# Interface mutations in a minibinder against an Oceanithermus RES domain-containing protein

A tyrosine on one of the target's helices is the most distinctive residue of this site, offering both a ring for nonpolar contact and a hydroxyl for hydrogen bonding. The target is a RES domain-containing protein from Oceanithermus, and the binder is an 86-residue minibinder. All structures and outcomes here are computed predictions, so experiments might show different effects on binding.

Target sequence: MARRLLWRITRKDRVQGAFTGKGAAKYGGRWNEKGTPVVYTAESLAGAMVELLAYYKDVRTLETRVYFRMDVDEELILGLDPNALPDDWRAFPYPPSAQKIGTLWHREAPSVGLRVPSVLIPETYNVLLNPEHPEFHRVTIDGPYPLAVDGRLADLVEAAYGRGGKG

Starting binder sequence: MIEYPLADPESLRKLRAFVRDGAEPNADEIELEGVRFELLGVVPDERLKRASVVLLDLDDPDDDDDVVVQYAIDDAEYDRYDARYR

Backbone model:
């Protein structure tokens, strides 16, 4: 039985709600409409880190974060058909066409997870988890763990923004 | 990270003024559409001509996701945000 590792980064002070999907339900996400609880995970910790860093441009923001590792039977995860991707799925604000895909998947509950492409990192994937799926309990969750940052990554970020920031 | 498509024009204007006036990350708060938020950061993007304003929803402490509002910025705004928030 093939297993898949998934990763989720969250704030240290918000770990109690890390797997409720409440934030996604409140505001909507790229793959869910408001009202639909969904937990967003990544297929790699590095991917999750890069997606977070794209918004902060300061590696030190990771010091406020922890990560969780999930271990999931691959049979519990469906892949989104690439041919079903709406033309505008990468758009900002999040297009209703992409949001409806995850909402319908959540409602019909065909699987615990739905594997979707990352808009930020080509050739990588994220996995939506349905916290209300009857089989959600079969997801093994380990953590939280502190998110360590190698000094070379910090140096790279400082070099990129420190030189550009003399305005 | 959850995108907040702040639809109310008055709220968007309030947020832009909040940032323009030099709001301090991890200290200053703003109320948008009835929800109180703490500012976590402002991230300008020169190539896309957008700013991402990262917020923490203070009214739901069980919410584990940062919230992002994005809006278009001009070159002068980019320079000011980059100097202030980099």
């Amino acid at each position: 039985m093939a297993r898949r590792l998934l990763w989720r980064i969250t704030r240290k002070d918000r770990v109690q709600g890390a797997f409720t999907g409440k934030g996604a339900a409140k505001y909507g996400g790229r793959w869910n409409e408001k009202g639909t609880p969904v937990v967003y995970t990544a297929e790699s910790l590095a991917g999750a880190m890069v997606e977070l860093l794209a918004y902060y441009k300061d590696v030190r923001t990771l010091e406020t974060r922890v990560y969780f590792r999930m271990d999931v039977d691959e049979e519990l995860i469906l892949g989104l058909d690439p041919n079903a991707l709406p033309d505008d799925w990468r758009a900002f604000p999040y297009p209703p066409s992409a949001q409806k895909i995850g909402t319908l998947w959540h409602r019909e509950a065909p699987s615990v997870g739905l594997r979707v492409p990352s808009v930020l990192i080509p050739e990588t994937y994220n996995v939506l988890l349905n916290p209300e799926h009857p089989e959600f309990h079969r997801v093994t969750i380990d953590g939280p763990y502190p998110l360590a940052v190698d000094g070379r990554l910090a140096d790279l970020v400082e070099a990129a923004y420190g030189r550009g920031g003399k305005g | 990270m959850i995108e907040y498509p702040l639809a109310d024009p008055e709220s968007l204007r309030k947020l832009r003024a909040f940032v323009r006036d030099g709001a301090e990350p991890n200290a200053d708060e703003i109320e948008l559409e009835g929800v109180r938020f703490e500012l976590l950061g402002v991230v300008p993007d020169e190539r896309l001509k957008r700013a991402s304003v990262v917020l923490l929803d203070l009214d739901d402490p069980d919410d584990d996701d940062d919230v992002v509002v994005q809006y278009a910025i001009d070159d002068a705004e980019y320079d000011r945000y980059d100097a202030r928030y980099r």

In the starting complex, binder residues Ile2, Tyr4, Phe37 and Val67 gather around that tyrosine, Tyr27. Binder Val43, Val54 and Val68 meet a second patch at target Tyr55 and Tyr56, while an acidic binder loop, Asp62 to Asp66, faces target Arg8, Arg14, Lys22 and Arg65. Each mutant is made from and compared with the parent, the best design up to that point.

## 1. V43I

Binder Val43, in the second strand, rests against target Tyr55, Tyr56 and Lys57. With isoleucine there, the mutant ranks about level with the parent, and valine stays. Ile43 keeps Tyr56 and Lys57 but loses Tyr55, so the extra carbon appears to add little.

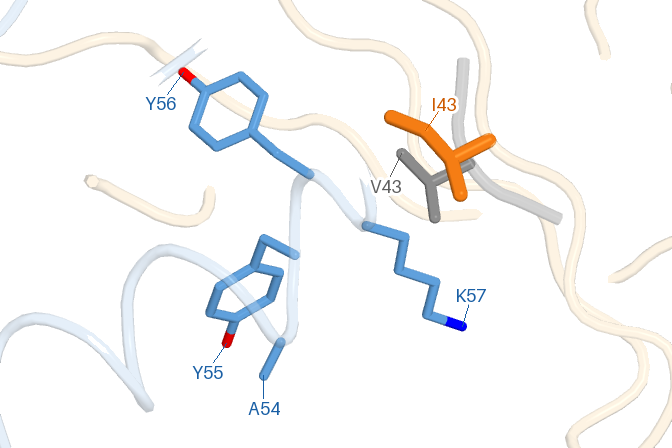
V43I is shown with the old side chain in gray, the new one in orange, and target Ala54, Tyr55, Tyr56 and Lys57 in blue. In every panel, a dashed line is a polar contact in that particular model; a bond that most other predictions lack is treated as absent in the text.

## 2. D66W

Tryptophan replaces binder Asp66, a loop residue that hydrogen bonds to target Tyr56 and forms a salt bridge with Arg65. The mutant ranks lower and is dropped. Trp66 lies against target Leu52 instead, and binder Met1, Val43 and Val54 lose touch with Tyr56, although Leu40 reaches it. The new nonpolar contact probably cannot repay the lost polar bonds.

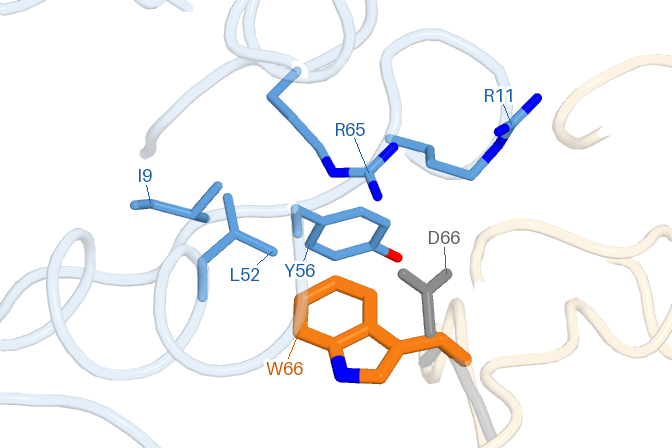
D66W is shown with target Leu52, Tyr56 and Arg65.

## 3. R86E

The binder's last residue, Arg86, has no stable partner on the target, and glutamate reverses its charge. The ranking hardly moves, leaving the parent in place. Glu86 only grazes target Arg163, apparently too lightly for the opposite charges to matter.

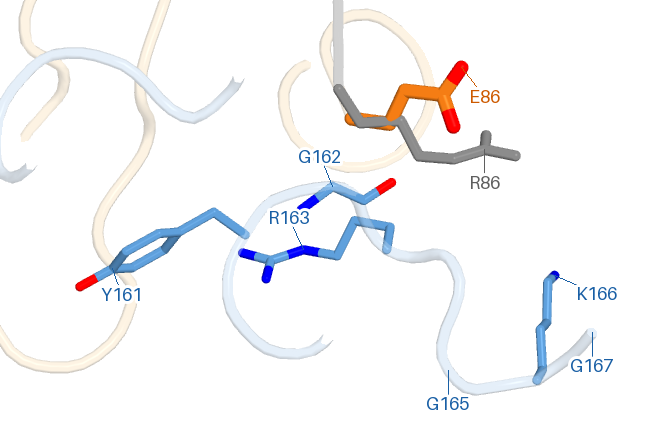
R86E appears with target Tyr161, Arg163 and Lys166.

## 4. V54A

Binder Val54, in the third strand, touches target Tyr56 and is shortened to alanine. This mutant ranks alongside the parent and is not kept. Ala54 still reaches Tyr56, and binder Leu40 now meets the same ring, which may offset the lost bulk.

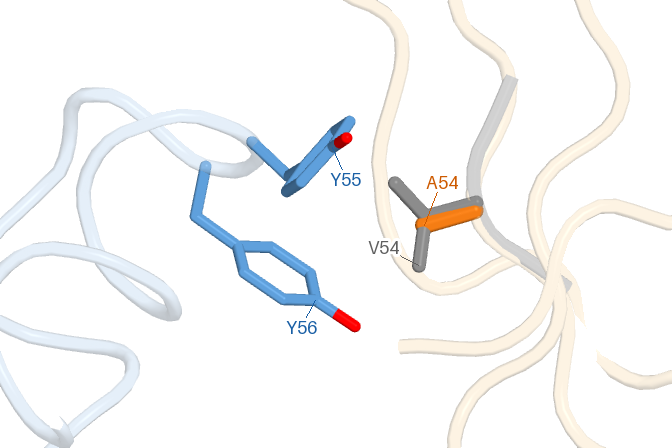
V54A is drawn beside target Tyr55 and Tyr56.

## 5. V67E and R86S

Glutamate replaces binder Val67, a fourth-strand residue lying against target Tyr27, while serine replaces the unengaged Arg86. The pair ranks lower, and neither mutation is retained. The binder cannot be placed reliably on the target, so its new contacts are unknown. A charge in the nonpolar cluster around Tyr27 is a plausible cause, though this mutant alone cannot separate the two mutations.

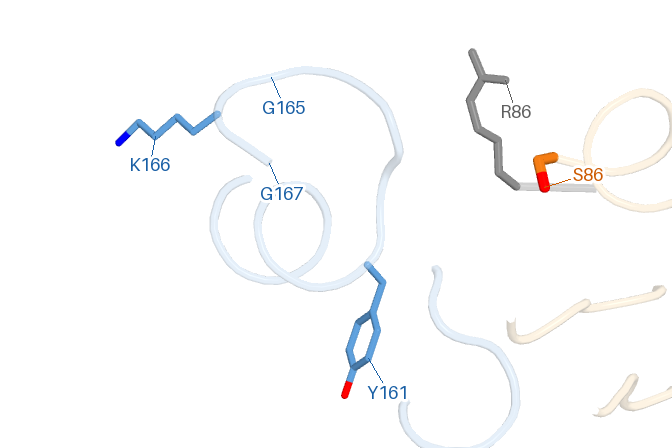
R86S is shown with target Tyr161, Gly165, Lys166 and Gly167.

## 6. Q70A

Binder Gln70, also in the fourth strand, only brushes target Tyr55 and Phe92. Trimming it to alanine leaves the rank essentially unchanged, and the parent stands. Ala70 makes no lasting contact, suggesting that the glutamine contributes little.

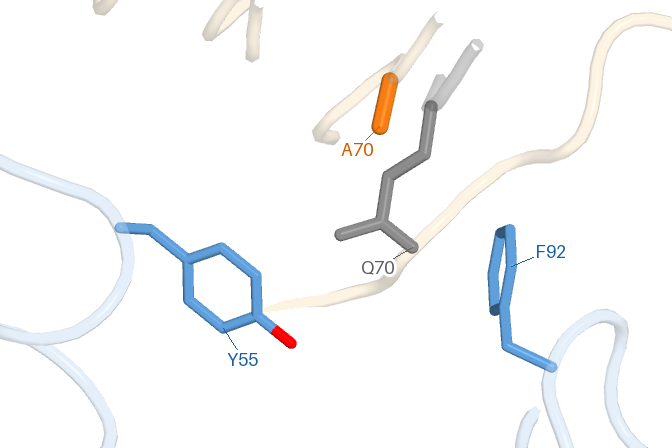
Q70A appears with target Tyr55 and Phe92.

## 7. V67W

Binder Val67, next to target Tyr27, becomes the much larger tryptophan. The result ranks lower and is set aside. No dependable binding arrangement emerges, so contacts cannot explain the drop. Together with the mutant carrying V67E, it suggests that this spot suits a side chain that is both compact and nonpolar.

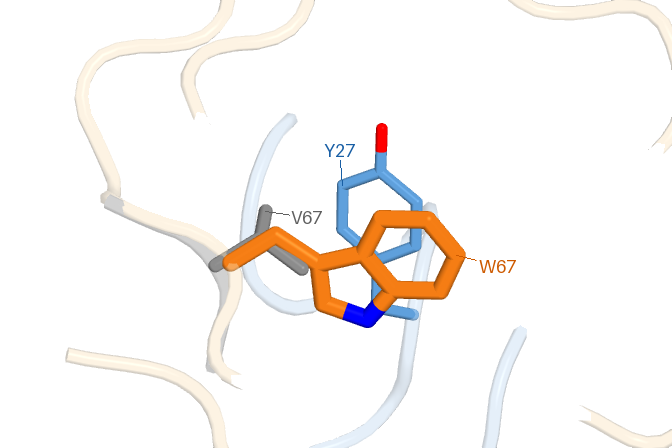
V67W is drawn with target Tyr27.

## 8. R86S

Serine again replaces binder Arg86, which lacks a persistent target contact, this time as the only mutation. The mutant ranks about the same as the parent, which is retained. Ser86 is likewise unengaged, and its neutrality points to V67E as the likely cause of the drop in mutant 5.

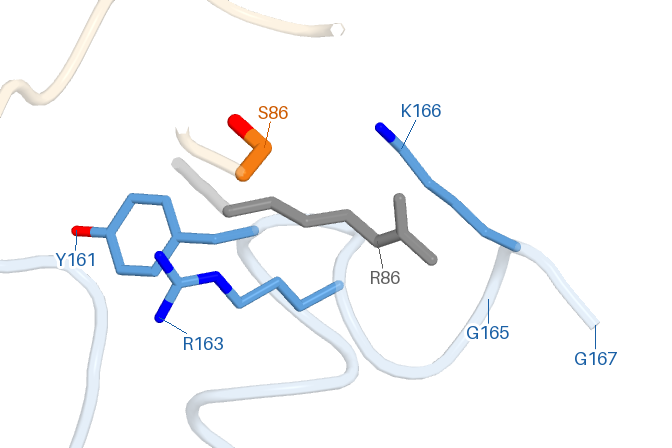
R86S appears with target Tyr161, Arg163 and Lys166.

## 9. R50Y

Binder Arg50, in the third strand, makes glancing contact with target Phe92 and is changed to tyrosine. No clear shift in rank follows, so arginine remains. Tyr50 settles against Phe92, but among other adjustments binder Asp62 loses its salt bridge to target Lys22. The gains and the loss may cancel.

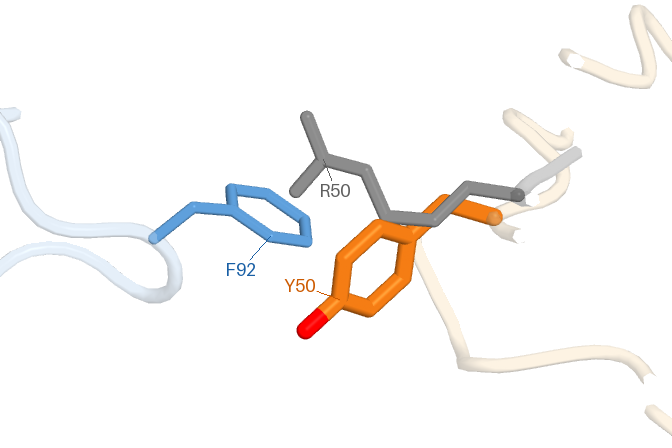
R50Y is shown beside target Phe92.

## 10. G41S

Binder Gly41, in the second strand, has no regular contact with the target, and serine gives it a small polar side chain. The mutant ranks higher and becomes the parent. Ser41 hydrogen bonds to the backbone of target Tyr55 and sits against Tyr56. Binder Val54 also gains Tyr55, while Met1 and Val43 leave Tyr56. The hydroxyl probably helps by tying this strand to the target's main chain.

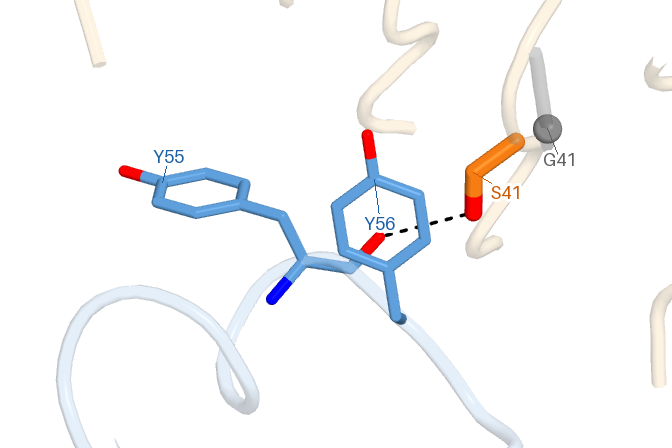
G41S is drawn with target Tyr55 and Tyr56.

## 11. S41D

Aspartate replaces binder Ser41, which bonds to the backbone of target Tyr55 and touches Tyr56. The two versions rank about equally, and serine is carried forward. Asp41 stays against Tyr56 and hydrogen bonds to the backbone of target Lys57 and Asp58. One short polar side chain can apparently stand in for another if it finds a main-chain partner.

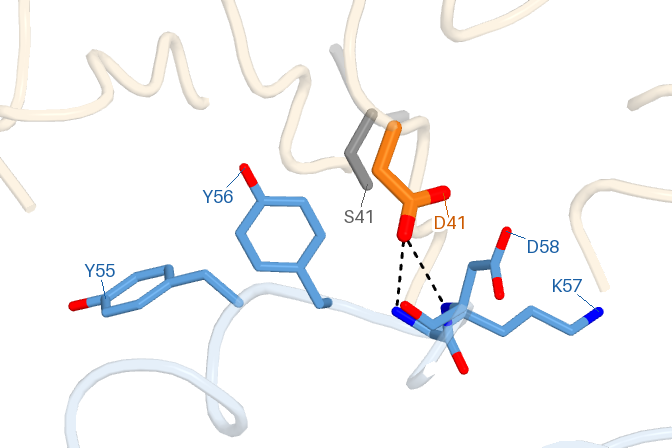
S41D appears with target Tyr55, Tyr56, Lys57 and Asp58.

## 12. D57M

Binder Asp57, in the third strand, forms a salt bridge with target Lys26, hydrogen bonds to Tyr27, and bonds through its own backbone to Arg14. With methionine in its place, the mutant ranks far lower and is discarded. Met57 keeps the backbone bond and still touches Lys26 and Tyr27, but the salt bridge and side-chain hydrogen bond are gone. Predicted binding therefore seems to depend on the carboxylate, which can satisfy the lysine's charge and the tyrosine's hydroxyl at once.

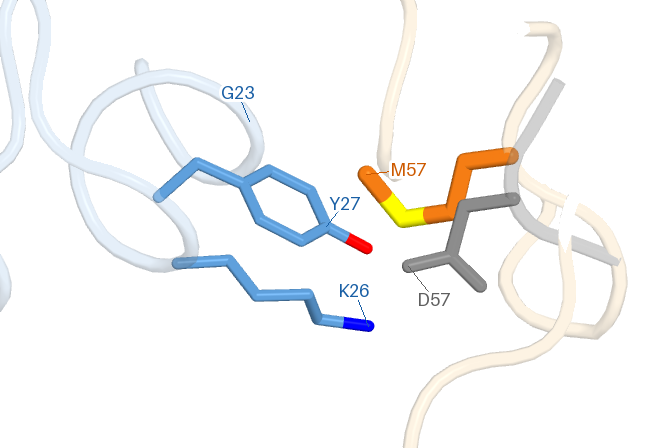
D57M is shown with target Gly23, Lys26 and Tyr27.

## 13. D64W and D65Y

In the binder's acidic loop, Asp64 and Asp65 each form a salt bridge with target Arg8, and Asp64 also lies against Arg14, Gly17 and Ala18. Changing them to tryptophan and tyrosine gives a mutant that ranks lower, so the aspartates stay. Trp64 retains only Arg14. Tyr65 hydrogen bonds to target Arg8 and the Val38 backbone, and touches Gly23 and Ala24. Lost charge pairing with Arg8 probably outweighs these additions, although neither mutation is tested alone.

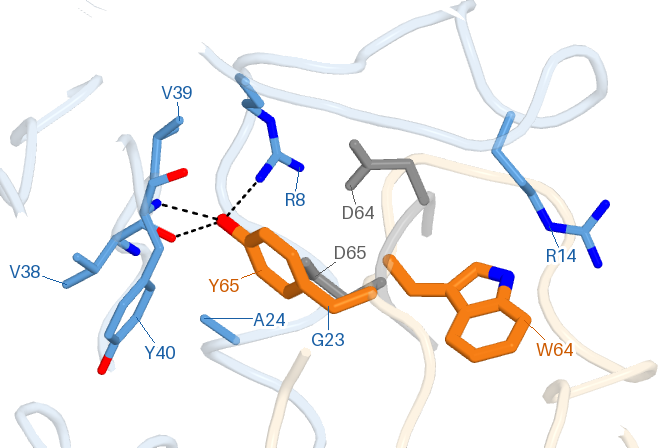
D64W and D65Y are drawn with target Arg8, Arg14, Gly23, Ala24 and Val38.

## 14. S41L

Binder Ser41, bonded to the target's Tyr55 backbone and resting on Tyr56, is changed to leucine. This version ranks lower, and the parent keeps serine. Leu41 still meets Tyr56 but cannot hydrogen bond through its side chain. The comparison with serine and aspartate suggests that the position rewards a small polar group more than nonpolar bulk.

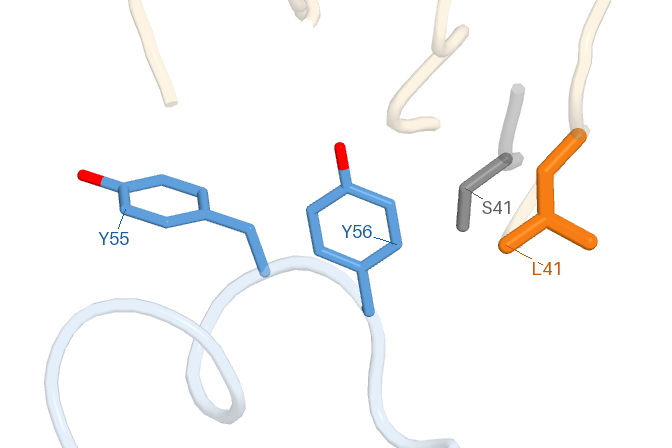
S41L appears beside target Tyr55 and Tyr56.

## 15. P5R

Arginine replaces Pro5, which sits in the binder's N-terminal loop and only skims target Tyr27. Ranking higher, this mutant takes over as parent and carries G41S with it. Arg5 lies along target Pro93 and Tyr94 and hydrogen bonds to the Tyr94 backbone. Binder Glu3 gives up its own contacts with Pro93 and that backbone, and gains a salt bridge to target Arg30. The likely benefit is arginine's reach, though removing proline may also let the loop adjust.

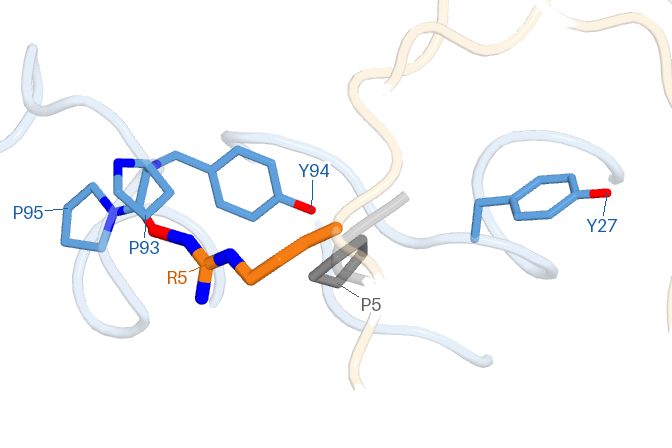
P5R is shown with target Tyr27, Pro93, Tyr94 and Pro95.

## 16. E3L and D63V

Binder Glu3 becomes leucine and Asp63 becomes valine. In the parent, Glu3 pairs with target Arg30, touches Tyr94 and bonds to it through the binder backbone, while Asp63 touches target Gly23 and makes a backbone hydrogen bond to Arg14. The double mutant ranks higher, and both mutations pass into the parent.

Leu3 now rests on target Phe92, and Val63 adds Tyr27 to the contacts the aspartate made. Elsewhere, binder Asp45 gains a salt bridge to target Lys57, Arg5 loses its hydrogen bond, and Ser41 disengages from the target. Nonpolar contact with the aromatic rings plausibly explains the gain, but the credit cannot be assigned to either mutation.

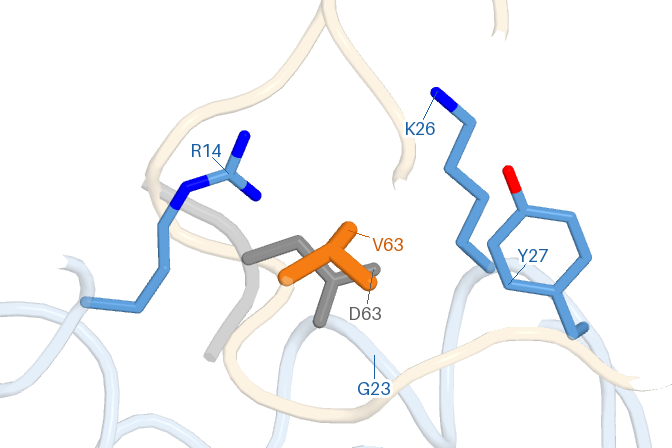
D63V is drawn with target Arg14, Gly23, Lys26 and Tyr27.

## 17. P61D

Binder Pro61, a loop residue in faint contact with target Arg14, is changed to aspartate. The mutant ranks lower and is not adopted. Asp61 remains marginal to Arg14 and forms no salt bridge. Binder Ser41 regains its contacts, but Leu3 leaves target Phe92, and Asp45 and Asp66 lose their salt bridges to target Lys57 and Arg11, respectively. The local contacts do not explain the result, though proline may help hold the loop's shape.

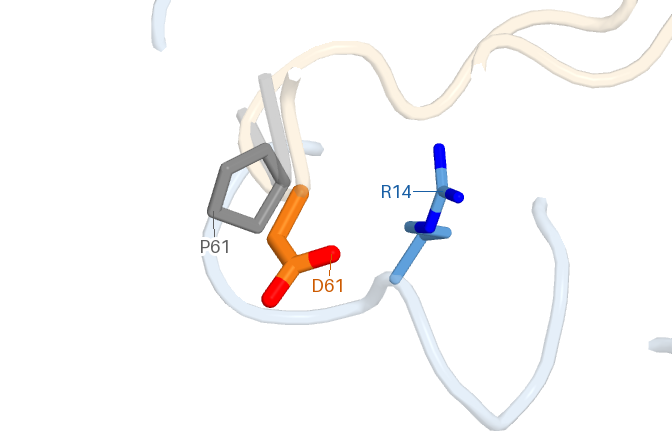
P61D appears with target Arg14.

## The best design and what the target favors

Mutant 16, carrying E3L, P5R, G41S and D63V, is the best design overall. It ranks far higher than the starting binder, and its interface is predicted with confidence.

Final binder sequence: MILYRLADPESLRKLRAFVRDGAEPNADEIELEGVRFELLSVVPDERLKRASVVLLDLDDPDVDDDVVVQYAIDDAEYDRYDARYR

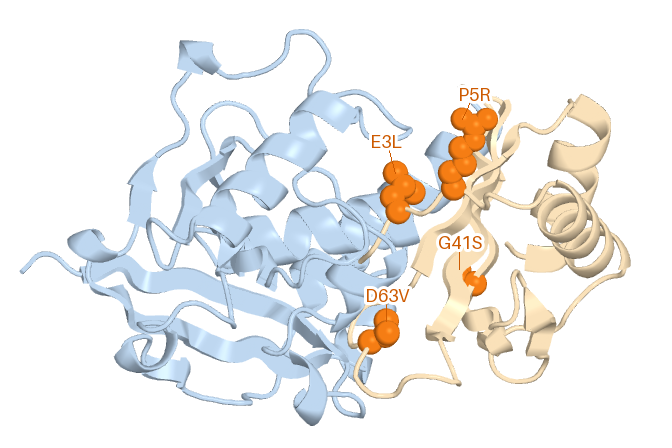
The final complex shows the target in pale blue and the binder in pale orange, with the side chains changed by E3L, P5R, G41S and D63V as orange spheres.

The predictions favor a binder that meets both sides of target Tyr27's chemistry. Binder Ile2, Tyr4, Phe37, Val63 and a compact Val67 surround the ring, while the carboxylate of Asp57 engages the hydroxyl and target Lys26. Acidic side chains are also favored where the binder loop faces arginines, with Asp64 at target Arg8 and Asp66 at Arg11 and Arg65.

Toward target Phe92 and Pro93, the predictions favor arginine at binder position 5, along with leucine at position 3, which is tested only together with Val63. Position 41 prefers a short polar residue, although its hydrogen bond is absent from the final model. Positions 43, 50, 54, 70 and 86 tolerate the mutations tried without benefiting.

Above all, the predictions argue against giving up the carboxylate at binder position 57. They also disfavor aromatic residues at 66 or at 64 and 65 together, bulk or probably charge at 67, leucine at 41, and aspartate in place of Pro61.